# Fitting a nanobody to the helices of a NifU family protein

How can a binder cover an oily surface without stranding the charges beside it? That is the problem posed by this site on a bacterial NifU family protein, where helices present leucines and glycines among glutamates and other polar residues. The structures here are computed, as is every verdict on whether a change helps, harms or leaves binding alone.

Target sequence: MGIEILQEQLEGLKPVLDTAGRAISIVRAEGETITFKLVGFCNGCECSGSYKEGLQDLVREHCPEYSIVEFIED

Starting nanobody: QVQLVESGGGLVQAGGSLRLSCGASGTFDPISLMGWYRQASGKQRELVASINVIGRSFYADSVKGRFTISRDNAKNTVYLQMNSLKPEDTAVYYCKAIYVSDDAMHLYWGQGTQVTVSS

Computed backbone of the complex, before any changes:
């Protein structure tokens, strides 16, 4: 399944993200929708736009069956 | 802008070996995650192996024990040592890099290098 490969890619980025106090995880993948949780990316503004674009590209590359990408930000 | 250039592809007999290299230019910082993908004719592109900034690697099941990924952070270069090659390893091999900065996640692809394994 492409989602397992996507998860491995996110695990590979963890050292860099952890150093910046950030985390990215997949919290749901149902139907045509995949949902990411983004921690530490925004201090009360839309700070994560370019990261969202990168994640959308990763979904297109590995999990194109998910046509809708959602984000939950802490 | 980062550019990726692959090399080392070619024609080899089954059971043989090849070493692929991919150099990244246009940045002085280590790339966050580098990897190799392959696409055989008529198939979807698939991840073969990846290696992160601290040297932790991942391999597809189909290549475990035969392929080894490594990187040289000083050169921002990733290598794929391919041993015990089989005809089903025939594909265009693509280098991919993910660079994570404070503000963005950037994904880069190389142009690809052909690997052909004859029986």
């Amino acid at each position: 399944m492409g989602i397992e490969i996507l998860q491995e890619q996110l695990e590979g980025l963890k050292p860099v993200l952890d150093t910046a106090g950030r985390a990215i995880s997949i919290v749901r993948a149902e139907g045509e929708t995949i949902t990411f949780k983004l921690v530490g990316f925004c201090n009360g503004c839309e700070c994560s736009g370019s990261y969202k674009e990168g994640l959308q590209d990763l979904v297109r590359e590995h999990c194109p069956e998910y046509s809708i990408v959602e984000f939950i930000e802490d | 802008q980062v550019q990726l250039v692959e090399s080392g592809g070619g024609l080899v007999q089954a059971g043989g070996s090849l070493r692929l290299s991919c150099g990244a230019s246009g940045t002085f910082d280590p790339i966050s995650l580098m990897g190799w993908y392959r696409q055989a004719s008529g198939k979807q592109r698939e991840l073969v192996a990846s290696i992160n900034v601290i040297g932790r690697s991942f391999y597809a099941d189909s290549v475990k024990g035969r392929f080894t990924i490594s990187r040289d952070n000083a050169k921002n270069t990733v290598y794929l040592q391919m041993n015990s090659l089989k005809p089903e390893d025939t594909a265009v091999y693509y280098c991919k890099a993910i660079y994570v900065s404070d503000d963005a996640m950037h994904l880069y692809w190389g142009q690809g290098t052909q690997v052909t394994v004859s029986s």

Numbering runs sequentially along each chain, without an antibody numbering scheme. Every change is in the nanobody, whose binding loops are CDR1, CDR2 and CDR3. Each mutant is made from, and compared with, the reference, meaning the best design so far.

## 1. p.Ser50Gly

Ser50 in CDR2 only grazes the target's Gln9. Does its side chain matter?

Result: Predicted affinity is essentially unchanged, and the reference stays. Gly50 has no lasting contact, and the binder's hydrogen bond from Tyr37 to target Gln9 disappears, along with some packing. These interactions appear dispensable.

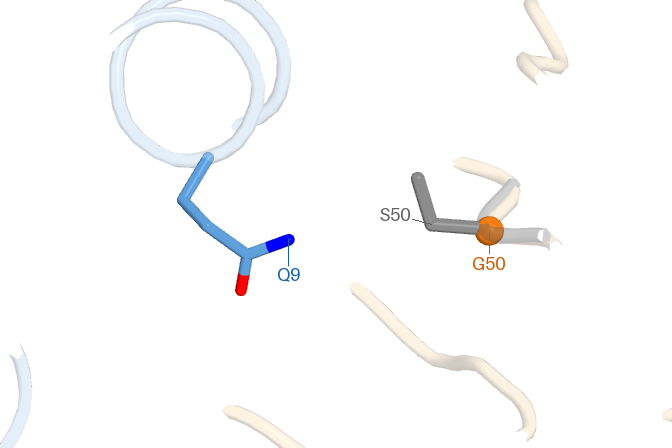
The p.Ser50Gly change beside target Gln9, with the old side chain gray, the new residue orange and the target blue. Throughout, dashed lines are the polar contacts of just the one model drawn; the text counts only contacts that most of the models share.

## 2. p.Ile98Val and p.Leu107Gly

In CDR3, Ile98 rests on target Leu13, and Leu107 on target Asp57 and Leu58. What happens when both shrink?

Result: Computed binding holds level, so neither change is kept. Val98 still reaches Leu13, while Gly107 loses touch with the target. A new backbone hydrogen bond between binder Met105 and target Ser50 may offer compensation.

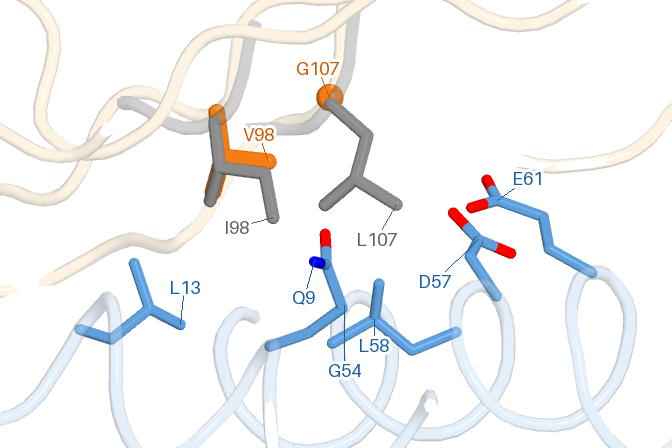
The p.Ile98Val and p.Leu107Gly changes near target Leu13, Asp57 and Leu58.

## 3. p.Asp102Trp

Asp102 in CDR3 makes a backbone hydrogen bond to target Arg22. What would a large aromatic do here?

Result: Predicted affinity hardly moves, and Asp102 stays. Trp102 keeps the bond and adds contact with target Cys47. A main-chain interaction plausibly cares little about the side chain.

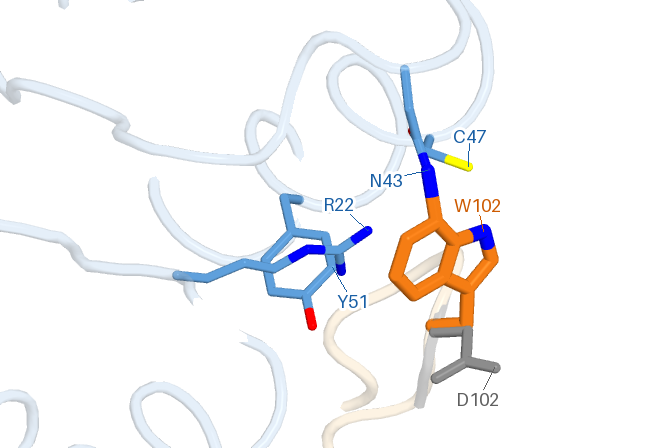
The p.Asp102Trp change with target Arg22, Cys47 and Tyr51.

## 4. p.Leu33Ile and p.Met105Gln

Leu33 in CDR1 lies against target Gln9 and Leu13, while Met105 in CDR3 covers target Tyr51, Gly54 and Leu55. How do an isomer and an amide compare?

Result: Computed binding goes down sharply, and the pair is dropped. The mutant cannot be placed reliably on the target. Isoleucine branches closer to the backbone, and glutamine brings polarity to an oily patch, so either could be responsible.

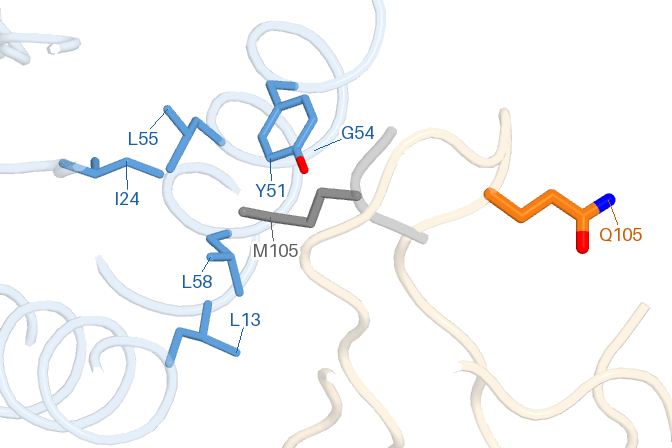
The p.Met105Gln change, laid onto the reference pose, near target Tyr51, Gly54 and Leu55.

## 5. p.Ser32Tyr

Ser32 in CDR1 brushes target Gly12, Leu13 and Val16. How does a ring fare in its place?

Result: Predicted affinity decreases steeply, so serine remains. No trustworthy binding arrangement emerges. Serine's light contact may reflect a narrow gap that tyrosine cannot fit.

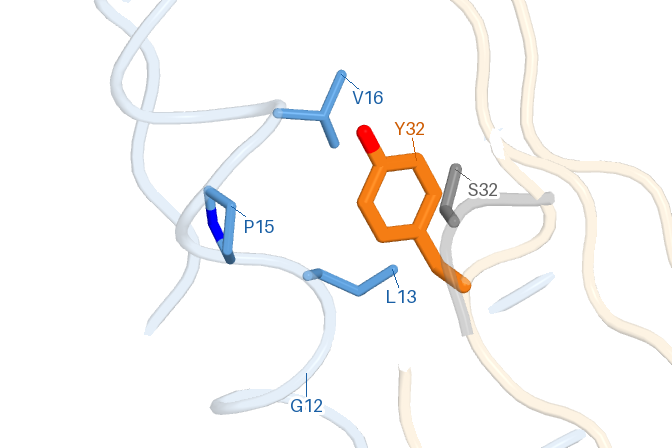
The p.Ser32Tyr change facing target Gly12, Leu13 and Val16.

## 6. p.Asn52Asp

Asn52 in CDR2 sits against target Gly12 and hydrogen-bonds to its backbone. What if the amide becomes a carboxylate?

Result: Computed binding goes up, and this mutant becomes the reference. Asp52 stays against Gly12 without the hydrogen bond, while binder Val53 gains contact with target Val16. The loop may settle differently, but the contacts do not clearly explain the gain.

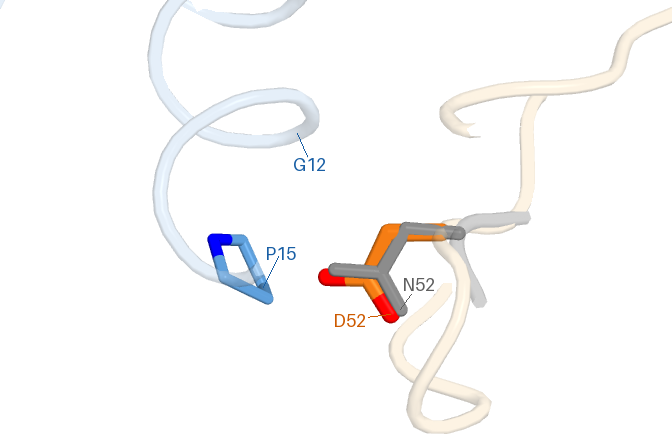
The p.Asn52Asp change beside target Gly12 and Pro15.

## 7. p.Asp52His

Asp52 now touches target Gly12. How does histidine, a potential hydrogen-bond donor, compare?

Result: There is a large decrease in predicted affinity, and aspartate is retained. His52 restores the bond to Gly12's backbone and reaches target Glu11, but binder Leu33 loses Gly12 and binder Val53 loses target Val16. The ring probably displaces its neighbours, at a cost the bond cannot repay.

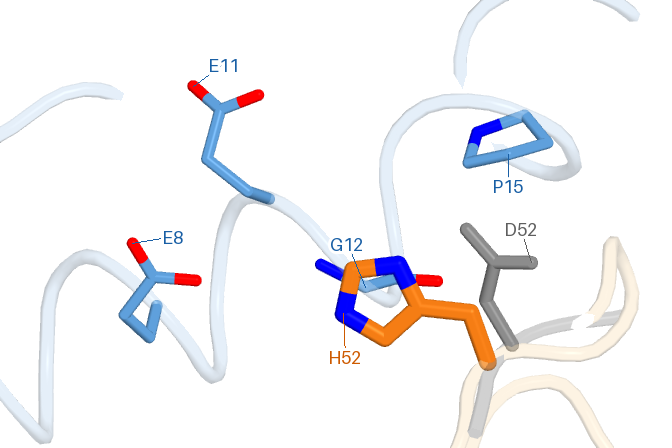
The p.Asp52His change near target Glu11, Gly12 and Pro15.

## 8. p.Val100Leu

Val100 in CDR3 nestles among target Leu13, Val16 and Tyr51. What does one more carbon do?

Result: Predicted affinity increases, and Leu100 joins the reference. It keeps those partners and also reaches target Leu17, probably filling the hydrophobic hollow more completely. The gain comes even though binder Trp109 loses its hydrogen bond to target Glu61.

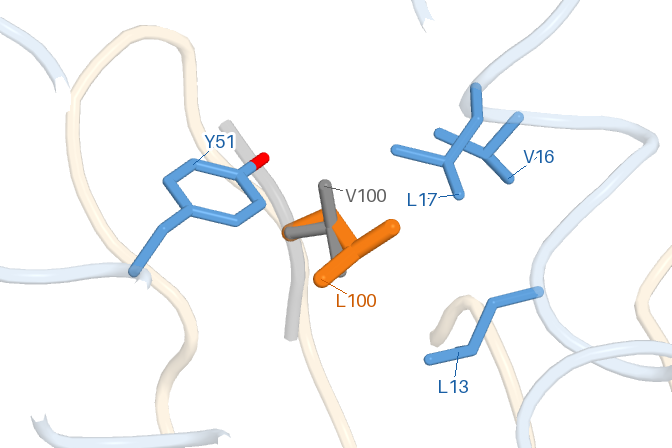
The p.Val100Leu change among target Leu13, Val16, Leu17 and Tyr51.

## 9. p.Leu33Glu and p.Asp102Tyr

Leu33 now contacts target Gln9, Gly12 and Leu13, and Asp102 has its backbone bond to target Arg22. What follows when one gains a charge and the other sheds one?

Result: Computed binding goes down, and both changes are discarded. Glu33 hydrogen-bonds to Gln9 but lets go of Leu13. Tyr102 keeps the backbone bond and leans on Arg22 and target Cys47. Stripping water from a carboxylate at position 33 could be costly, though the two effects cannot be separated.

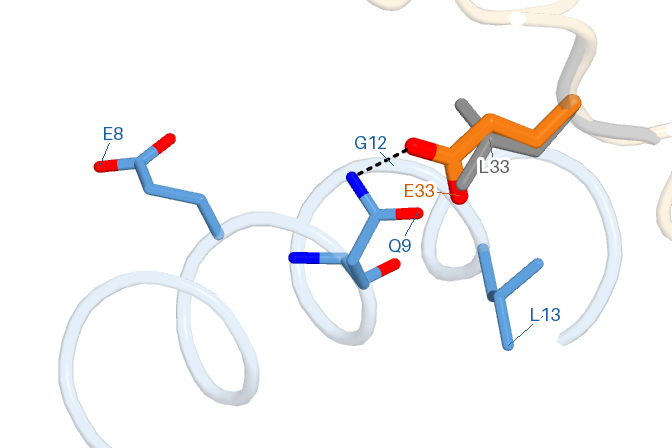
The p.Leu33Glu change beside target Gln9, Gly12 and Leu13.

## 10. p.Leu33Tyr and p.Ser101Tyr

Leu33 spans target Gln9, Gly12 and Leu13, while Ser101 in CDR3 forms a backbone hydrogen bond with target Tyr51. How do tyrosines suit these places?

Result: The pair sends computed binding far down and is set aside. Tyr33 retains only Gln9, Tyr101 has no stable partner, and binder Asp102 loses its bond to target Arg22. New hydrogen bonds form elsewhere, suggesting that one or both rings shift the binder.

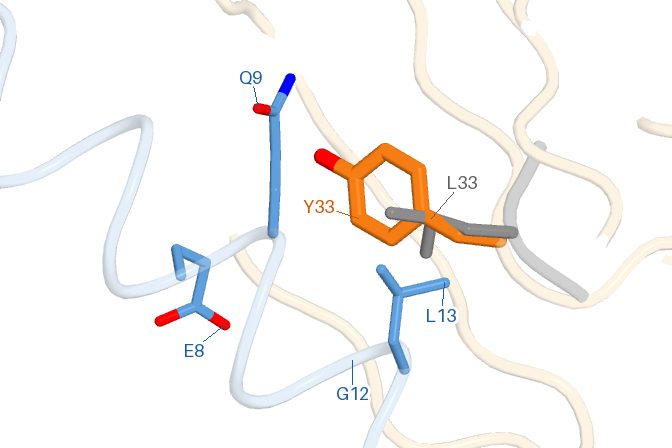
The p.Leu33Tyr change near target Gln9, Gly12 and Leu13.

## 11. p.Ser32Arg

In this reference, Ser32 touches target Val16. What about a long, flexible, charged side chain?

Result: Predicted affinity decreases greatly, and the reference stands. Arg32 still meets Val16, but binder Val53 loses target Pro15. As with tyrosine, bulk is the likely trouble, and valine offers the charge no partner.

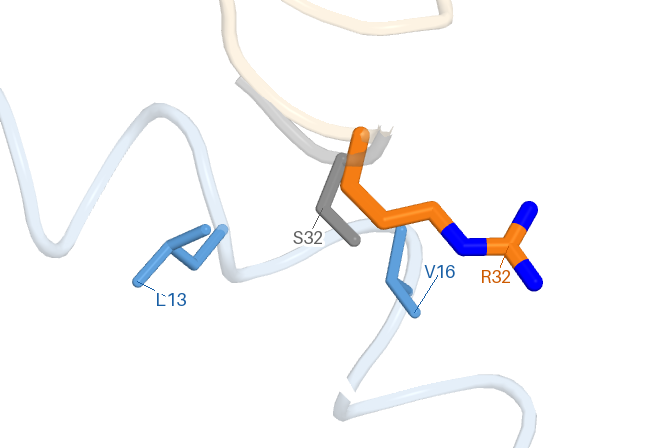
The p.Ser32Arg change beside target Leu13 and Val16.

## 12. p.Leu33His and p.Ser50Ala

Leu33 covers target Gln9, Gly12 and Leu13, and Ser50 skims Gln9. What do histidine and alanine offer?

Result: Down goes computed binding, so neither is adopted. His33 keeps Gln9 and Gly12 but misses Leu13, and Ala50 makes no persistent contact. Losing Leu13 also accompanied glutamate and tyrosine at position 33, which hints that this contact matters, although each came with a second change.

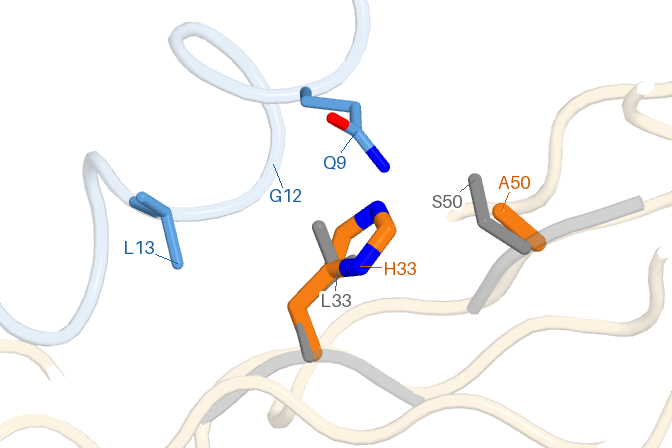
The p.Leu33His and p.Ser50Ala changes around target Gln9, Gly12 and Leu13.

## 13. p.Asp102Trp

Asp102 still has its backbone bond to target Arg22. Does tryptophan behave differently with Asp52 and Leu100 in the binder?

Result: Again predicted affinity is about the same, and aspartate stays. Trp102 preserves the bond and lies against Arg22 and target Cys47. Extra contact here seems to bring no net benefit.

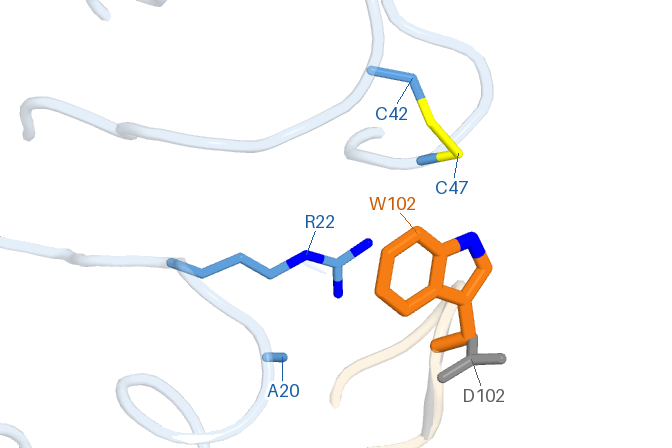
The p.Asp102Trp change with target Arg22, Cys42 and Cys47.

## 14. p.Ser32Ala and p.Leu107His

Ser32 meets target Val16, and Leu107 now rests on target Gly54 and Leu58. What if the first loses its hydroxyl and the second becomes a polar ring?

Result: Computed binding goes up, and both changes enter the reference. Ala32 keeps Val16, a natural partner for a methyl group. His107 hydrogen-bonds to the backbone of Gly54 and lies along Gly54, Asp57 and Leu58 of the target. Glycine leaves its backbone accessible, which may suit the ring. Either change, or both, could supply the gain.

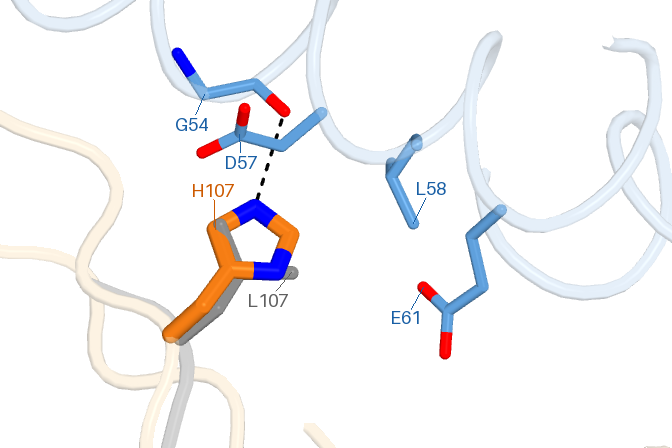
The p.Leu107His change against target Gly54, Asp57 and Leu58.

## 15. p.Asp102Pro

Asp102 continues to bond to target Arg22 through the backbone. How does proline, which restricts the main chain, fare?

Result: No appreciable shift appears in predicted affinity, and the reference is kept. Pro102 retains the bond. Since proline has no backbone NH, the binder probably contributes its carbonyl oxygen.

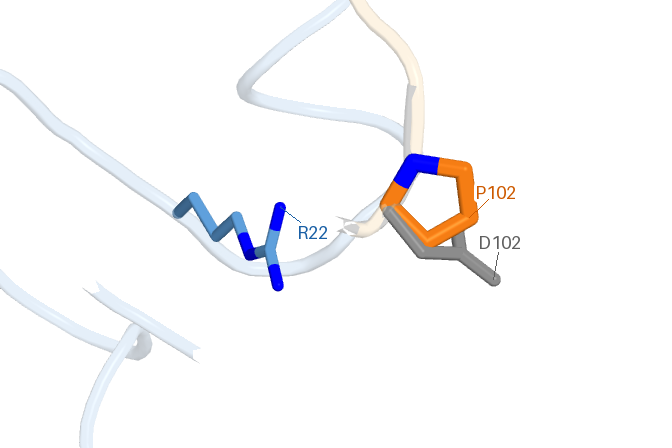
The p.Asp102Pro change beside target Arg22.

## 16. p.Ala32Phe and p.His107Tyr

Ala32 touches target Val16, while His107 bonds to target Gly54 and contacts Asp57 and Leu58 alongside it. What happens when both grow?

Result: Predicted affinity decreases sharply, and the pair is rejected. Both new residues keep the old contacts, but binder Met105 loses target Leu13 and binder Trp109 loses target Glu61. Crowding at position 32 would fit the tyrosine and arginine mutants, though Tyr107 may also contribute.

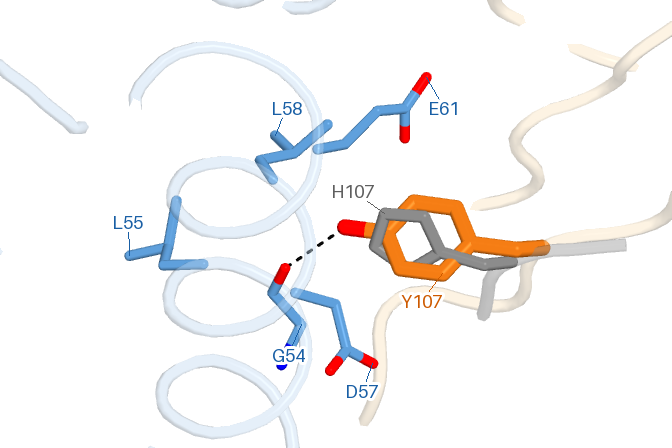
The p.His107Tyr change near target Gly54, Asp57 and Leu58.

## The design carried forward

The best design is mutant 14, carrying p.Ser32Ala, p.Asn52Asp, p.Val100Leu and p.Leu107His. Its interface is modelled with confidence, and its predicted affinity is far above that of the starting nanobody.

Final nanobody: QVQLVESGGGLVQAGGSLRLSCGASGTFDPIALMGWYRQASGKQRELVASIDVIGRSFYADSVKGRFTISRDNAKNTVYLQMNSLKPEDTAVYYCKAIYLSDDAMHHYWGQGTQVTVSS

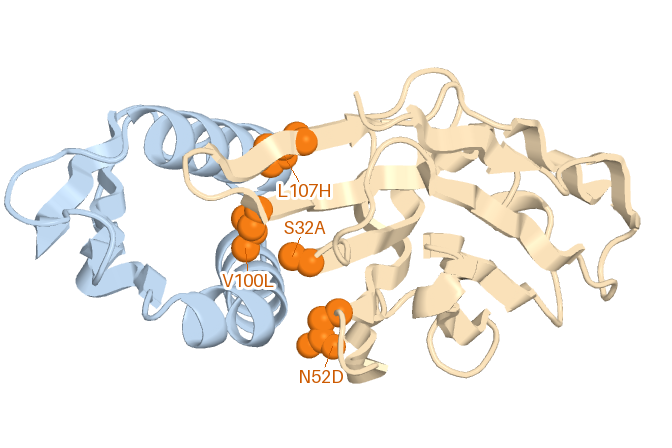
The final complex, with the target pale blue, the binder pale orange and the side chains that differ from the start as orange spheres.

## What does this target want?

The predictions favor nonpolar side chains around target Leu13, Val16, Leu17 and Tyr51. Binder Leu100 suits this patch better than valine, with Ile98 and Met105 alongside. Leu33 is worth keeping, since every replacement lowers computed binding, though always with a second change.

Facing the target helix that carries Gly12 and Val16, the predictions favor compact binder residues: alanine or serine at 32 and aspartate at 52. On the other helix, binder His107 bonds to target Gly54, although its benefit is seen only together with Ala32. Binder Lys96 and Tyr37 supply a salt bridge and hydrogen bonds at target Glu61 and His62, but their importance is untested.

Binder position 102 works through its backbone and tolerates aspartate, tryptophan or proline. The predictions argue against bulk at 32 or 52, and against trusting a new hydrogen bond that comes at the expense of neighbouring packing.